# Side-chain choices in a nanobody against a DUF1508 protein

Target, a bacterial DUF1508 domain-containing protein: MFEVFQSESTGKFYFRLKAGNGEVILQSQAYKDKSGALNGVESVKKNGASEDNFETKEAANGKGYFLLKAGNGQTIGQSQQYKTASGLKNGIQSIIKNSGGEVKDLTA

Starting nanobody: EVQLLESGGGEVQPGGSLRLSCAASGFDIEAQYMSWYRQAPGKQREWVSTISQEGGTAYAESVKGRFTISRDNAKNTLYLQMSSLRAEDTAVYYCATLAFPPDRLQRSDIKEYWGQGTLVTVKP

A model of the two together, with the target as the first chain:
């Protein structure tokens, strides 16, 4: 399930994708307005079904994470950090499974 | 410009307590995975604690039950409450994140950001 929310600190808009257990599995960049965040959700729906659109990376603590990429090379969102390669792969599959979910607007 | 500024370090006796703060600017901590690390003299930097975007917490085994990570999204500030401090907790403590740069006029991607650190000394 996607959630759209507005930062208490900056007023910027974001989306996040949650798995069934409520974990945030993908976190967006900041958007100036809600329509930008909603367009970002549509980009996840279009791009998040294909493993080819995920870029894996390593954080300074040695844990893995991934980015979901749009067709123009822009990063749509970033994952959690995973201790193991298998956990990271399962995380990508969780995005694919959940990328078609409903949108909950927490700003309404 | 993304900045992280740690504060609250100092000298304490064994068993004492300190609260560290990490004031963030240029991004929203609410939208990020936020972490504390530490580096003792002569040692490699080690992970201490992490708080997820939904508020889930994780801790290194050496600090479980003694340290509590938290945040205040309205103040854009990360905290580490340290109690039952021991000599081996002496280190420079850093906050860190992976965040999007605030400058959206340029093509930018996620970068790692680190604070300058705050020194915690636990007297023997």

The site combines strands and loops of the target. Its strands offer the aromatic F5, Y14 and Y65, the aliphatic L67, and the polar Q27 and Q78, while its loops supply T10, E23, V24, Q29, A60, T75 and Q81. Both chains are numbered sequentially, without an antibody numbering scheme.

All structures and binding changes here are computed predictions, with no measurement to confirm them. Each round mutates the running best, initially the starting nanobody, and is compared with it.

## Round 1: R104K

R104, in the binder's CDR3, has no steady contact with the target. With lysine in its place, the design ranks about the same, and the mutation is not kept. K104 finds no lasting partner either, so exchanging one positive side chain for another probably leaves the interface undisturbed.

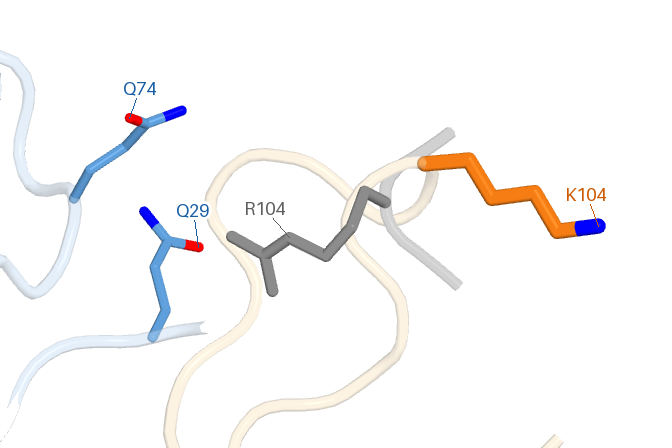
R104K near target Q29 and Q74, with the old side chain in gray, the new one in orange and target residues in blue. Here and below, any dashes link polar atoms that lie close in one sampled model; some don't hold up in repeat predictions, and the text doesn't count them.

## Round 2: A31Y

The methyl group of A31, in CDR1, rests against target Y14 and Q27. Tyrosine leaves predicted affinity essentially unchanged, so alanine stays. Y31 keeps those neighbors and reaches target F5 and S7. Elsewhere, binder Y37 gains target A60, while binder E30 loses target F5. The added contact may be offset by the cost of partly burying a hydroxyl.

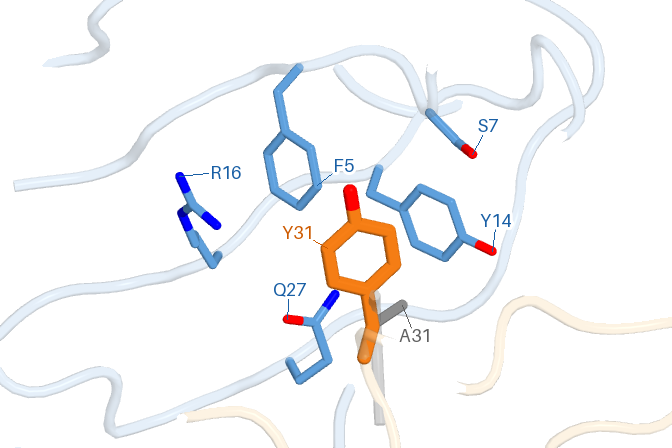
A31Y with target F5, S7, Y14, R16 and Q27.

## Round 3: D28I

D28, in CDR1, lies against target S7, T10 and Y14 and hydrogen-bonds to each. Isoleucine is predicted to weaken binding and is set aside. The variant cannot be placed reliably on the target, so its contacts are unknown. The likely problem is that a hydrocarbon cannot accept hydrogen bonds from this cluster of hydroxyls.

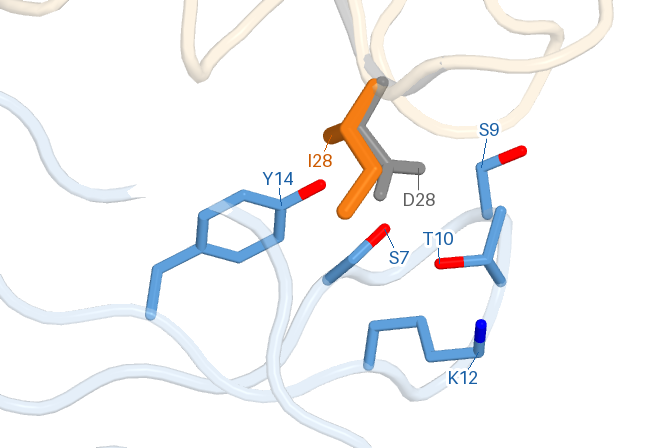
D28I laid onto the earlier design's pose, with target S7, S9, T10, K12 and Y14.

## Round 4: E54N and I110V

E54, in CDR2, touches target V24 and hydrogen-bonds to its backbone, while I110, in CDR3, sits against target L67 and Q78. With asparagine and valine in their places, predicted affinity increases greatly, and this variant becomes the running best.

N54 stays against target V24 without the hydrogen bond. V110 keeps isoleucine's partners and adds target Y65, and binder F100 now reaches target Q78. Removing a negative charge near target E23 may help, as may a closer fit around the smaller valine, but neither mutation can be credited alone.

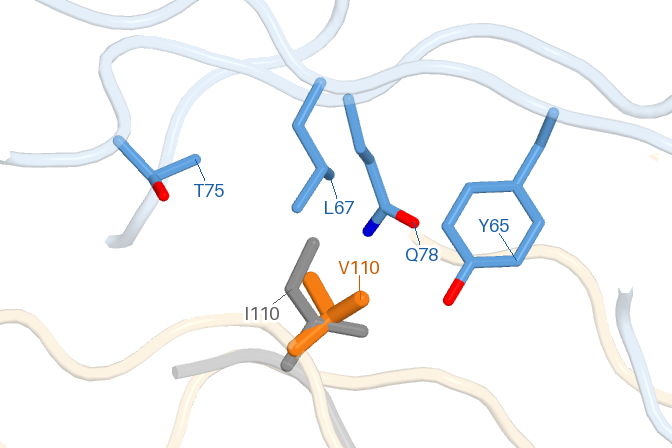
I110V with target Y65, L67, T75 and Q78.

## Round 5: N54D

Binder N54, which touches target V24, becomes aspartate, similar in shape but charged. The predicted effect is negative, and asparagine remains. D54 leaves V24 and only grazes target G22. Binder D28 and Y33 gain hydrogen bonds, but binder F100 loses target Q78 and binder N76 loses target S9. Repulsion from nearby target E23 is a plausible cause.

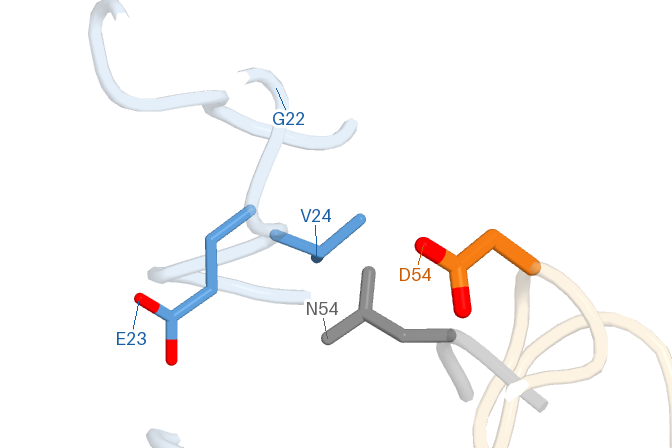
N54D beside target G22, E23 and V24.

## Round 6: D109E

D109, in CDR3, forms a salt bridge with target K69 and a hydrogen bond with target T75. Lengthening it to glutamate is computed to be unfavorable, so aspartate is retained. E109 loses the salt bridge and scarcely meets T75, although binder Y33 and Q53 gain hydrogen bonds. The extra methylene probably carries the carboxylate out of position.

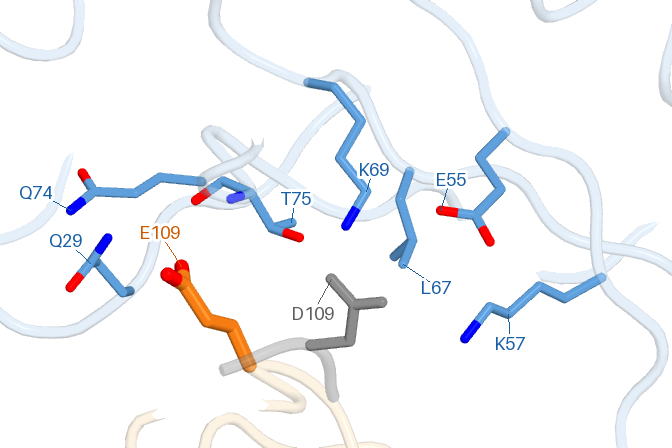
D109E among target residues including K57, L67, K69 and T75.

## Round 7: A31S

Binder A31, still against target Y14 and Q27, gains a hydroxyl by becoming serine. The variant ranks worse and is dropped. S31 touches the same residues, so the contacts do not explain the result. One possibility is that its hydroxyl gives up water without finding a new partner.

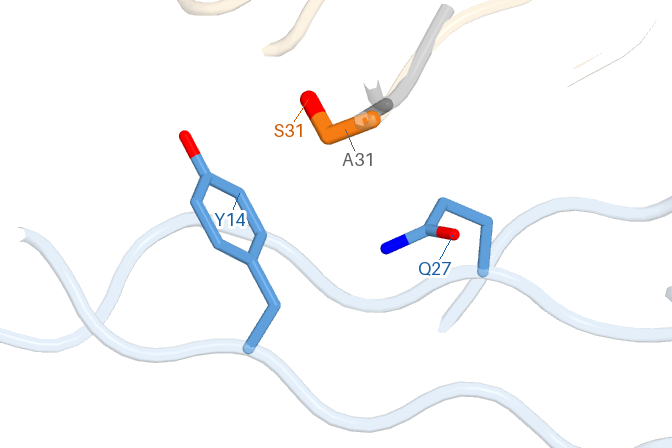
A31S beside target Y14 and Q27.

## Round 8: A31F

Phenylalanine now replaces binder A31 next to target Y14 and Q27. The mutation is predicted to strengthen binding and joins the running best.

F31 keeps both neighbors and adds target F5, and binder Y37 gains target A60. Some packing by binder D28, E30 and N76 is lost. A nonpolar ring appears to suit this aromatic patch. Serine ranks below alanine and tyrosine only matches it, which suggests that a hydroxyl carries a cost here at either size.

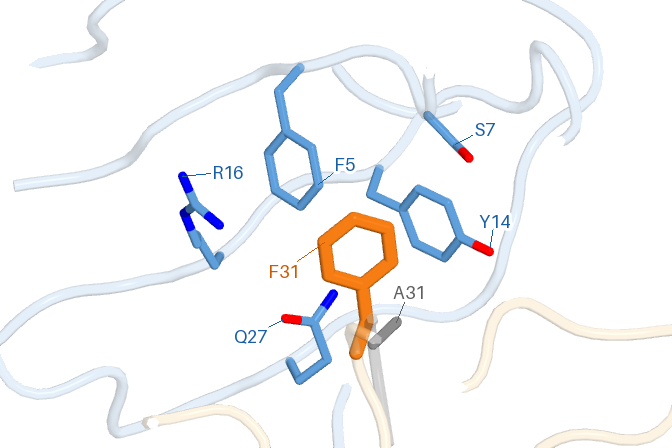
A31F with target F5, S7, Y14, R16 and Q27.

## Round 9: D28A and Y33D

Both mutations fall in CDR1. D28 hydrogen-bonds to target S7, T10 and Y14, while Y33 lies along target Q80 and Q81 and bonds to the Q81 backbone. The predicted effect of the pair is strongly negative, and neither is kept.

The nanobody adopts a different pose, with A28 at target L67 and Q78, and D33 in a salt bridge with target K12. Losing both sets of original contacts probably undermines the earlier arrangement, though this round cannot apportion the blame.

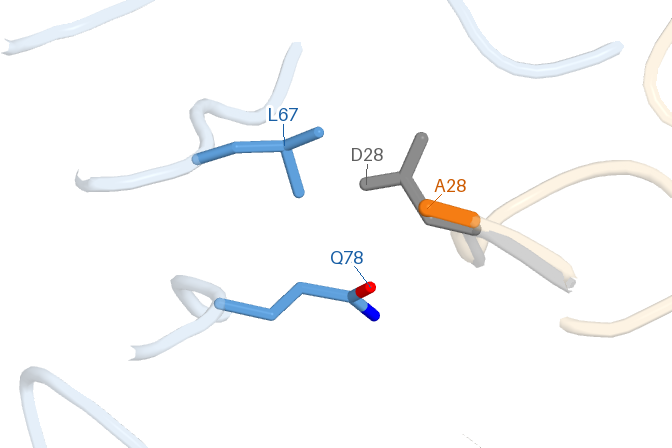
D28A with target L67 and Q78, with the old binder laid onto the new pose.

## Round 10: F100T and R104Q

In CDR3, F100 covers target S28, Q29, T75 and G77. In the current running best, binder R104 also hydrogen-bonds to target Q29 and the T75 backbone. With threonine and glutamine substituted, predicted affinity decreases sharply, and the running best stands.

T100 retains only target Q29, and Q104 bonds through its backbone to target Q29 and Q74. Binder D103 gains a salt bridge to target K12, but binder Q32, N54 and D109 lose contacts. Loss of the broad ring is a plausible cause, although F100T is not tested alone.

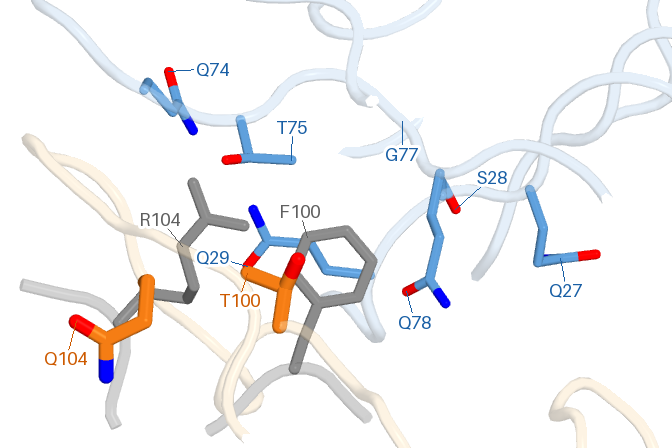
F100T and R104Q with target Q27, S28, Q29, Q74, T75, G77 and Q78.

## Round 11: Y33K

Binder Y33, which lines target Q80 and Q81 and bonds to the latter's backbone, becomes lysine. This design ranks far worse and is discarded. K33 only brushes Q81. Binder F31 also loses target Q27, and binder Y37 loses target A60 and its bond to the target N61 backbone. A flexible, charged chain seems a poor substitute for a flat ring with a well-placed hydroxyl.

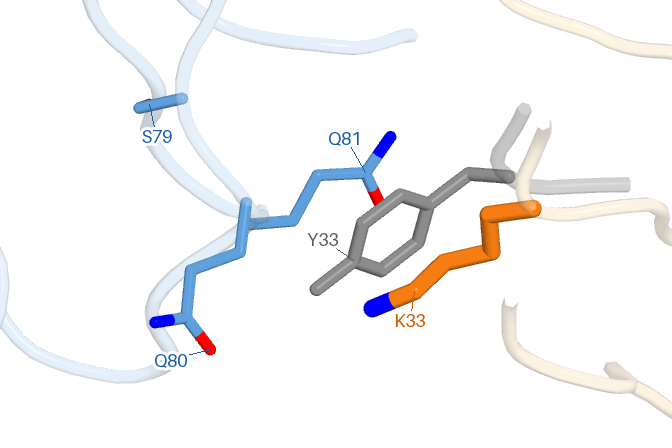
Y33K beside target S79, Q80 and Q81.

## Round 12: E112D

E112, in CDR3, rests on target A60 and hydrogen-bonds to its backbone. Shortening it to aspartate is computed to be highly unfavorable, so glutamate stays. D112 hardly reaches A60. Binder N54 gains a hydrogen bond to target Q80, but binder D109 loses contact with target L67 and a salt bridge to target K57. Since the charge is unchanged, reach is the likely issue.

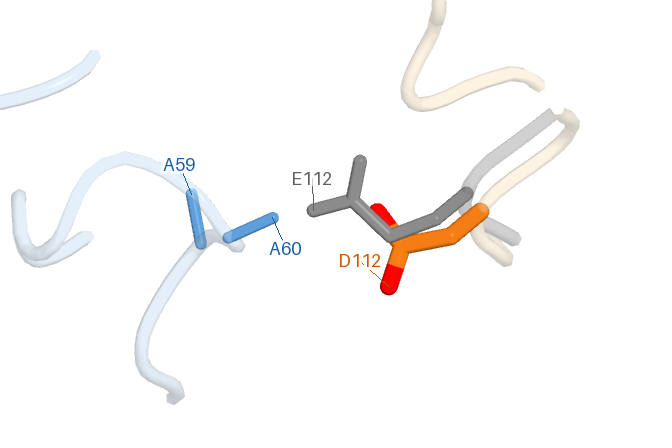
E112D beside target A59 and A60.

## Round 13: D28T

Threonine replaces binder D28, the hydrogen-bond partner of target S7, T10 and Y14. It is predicted to weaken binding greatly and is not adopted. T28 bonds only to Y14. A lone hydroxyl apparently cannot support the network that a carboxylate does.

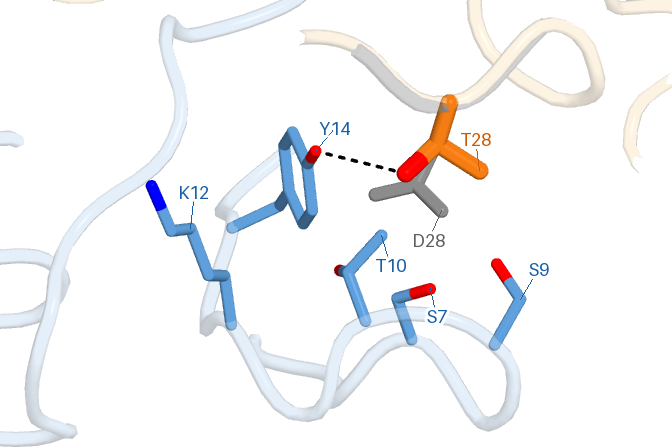
D28T with target S7, S9, T10, K12 and Y14.

## Round 14: R104S

Binder R104, bonded to target Q29 and the T75 backbone, is shortened to serine. The predicted effect is neutral, and the running best is unchanged. S104 makes only glancing contact with Q29. The arginine's bonds therefore seem to contribute little, consistent with their absence in the starting design and with the tolerance for lysine.

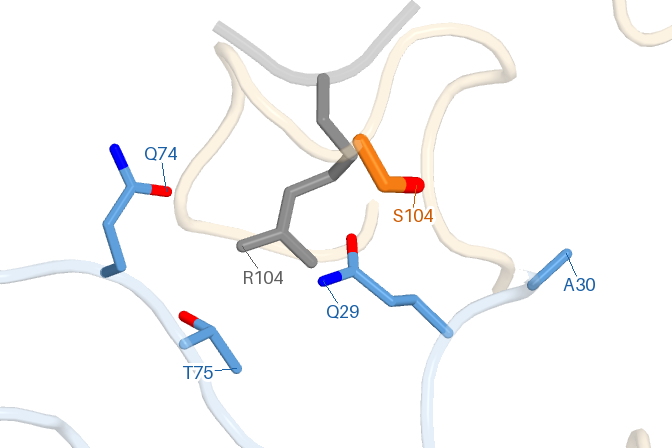
R104S near target Q29, A30, Q74 and T75.

## Round 15: D28M

Binder D28, with its bonds to target S7, T10 and Y14, is exchanged for methionine. The variant ranks far worse, and aspartate remains. As with isoleucine, no reliable pose emerges. Flexibility probably cannot make up for the missing carboxylate.

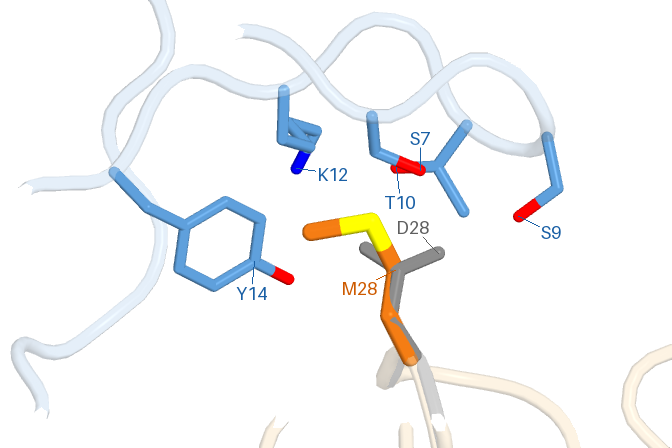
D28M laid onto the earlier design's pose, with target S7, S9, T10, K12 and Y14.

## Round 16: G56H

G56, in CDR2, has no side chain and no persistent target contact. Histidine here is computed to be favorable and is carried forward. H56 lies against target E23 and hydrogen-bonds to it, while binder Q32 loses its bond to target Q78. Giving the acidic side chain a donor likely outweighs that loss.

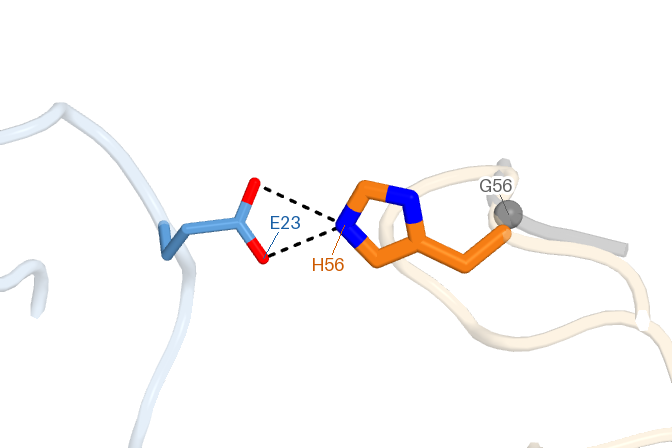
G56H beside target E23.

## The resulting design

The overall best carries A31F, E54N, G56H and I110V. It ranks far better than the start, and its interface is predicted with confidence.

Final sequence: EVQLLESGGGEVQPGGSLRLSCAASGFDIEFQYMSWYRQAPGKQREWVSTISQNGHTAYAESVKGRFTISRDNAKNTLYLQMSSLRAEDTAVYYCATLAFPPDRLQRSDVKEYWGQGTLVTVKP

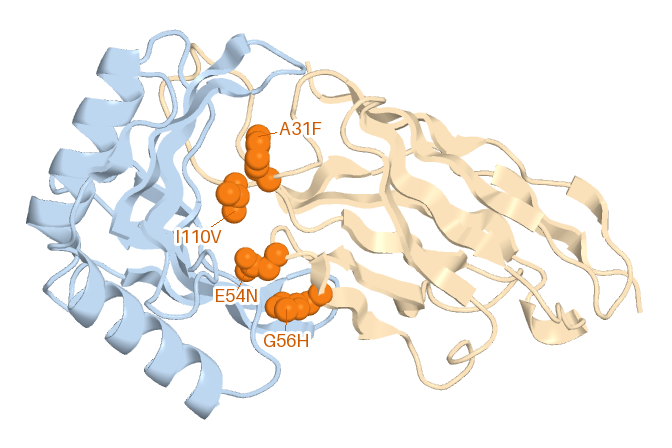
The whole final complex, with the target in pale blue, the binder in pale orange and the side chains that differ from the start as orange spheres.

## What this target wants from a binder

In CDR1, the predictions favor aspartate at 28 for the hydroxyls of target S7, T10 and Y14, phenylalanine at 31 against target F5 and Y14, and tyrosine at 33 along target Q80 and Q81. In CDR2, they favor hydrogen-bond donors facing target E23, namely asparagine at 54 and histidine at 56.

In CDR3, the best-ranked design places nonpolar L98 and V110 against target Y65 and Q78 and spreads F100 over the neighboring surface. Positions 100 and 110 are varied only in paired mutations, and 98 not at all. The acids appear to need particular lengths: aspartate at 109 for target K69, and glutamate at 112 for the target A60 backbone. Binder position 104 is tolerant.

The predictions argue against replacing binder D28 or Y33, placing serine at 31 or a negative charge at 54, and treating aspartate and glutamate as interchangeable.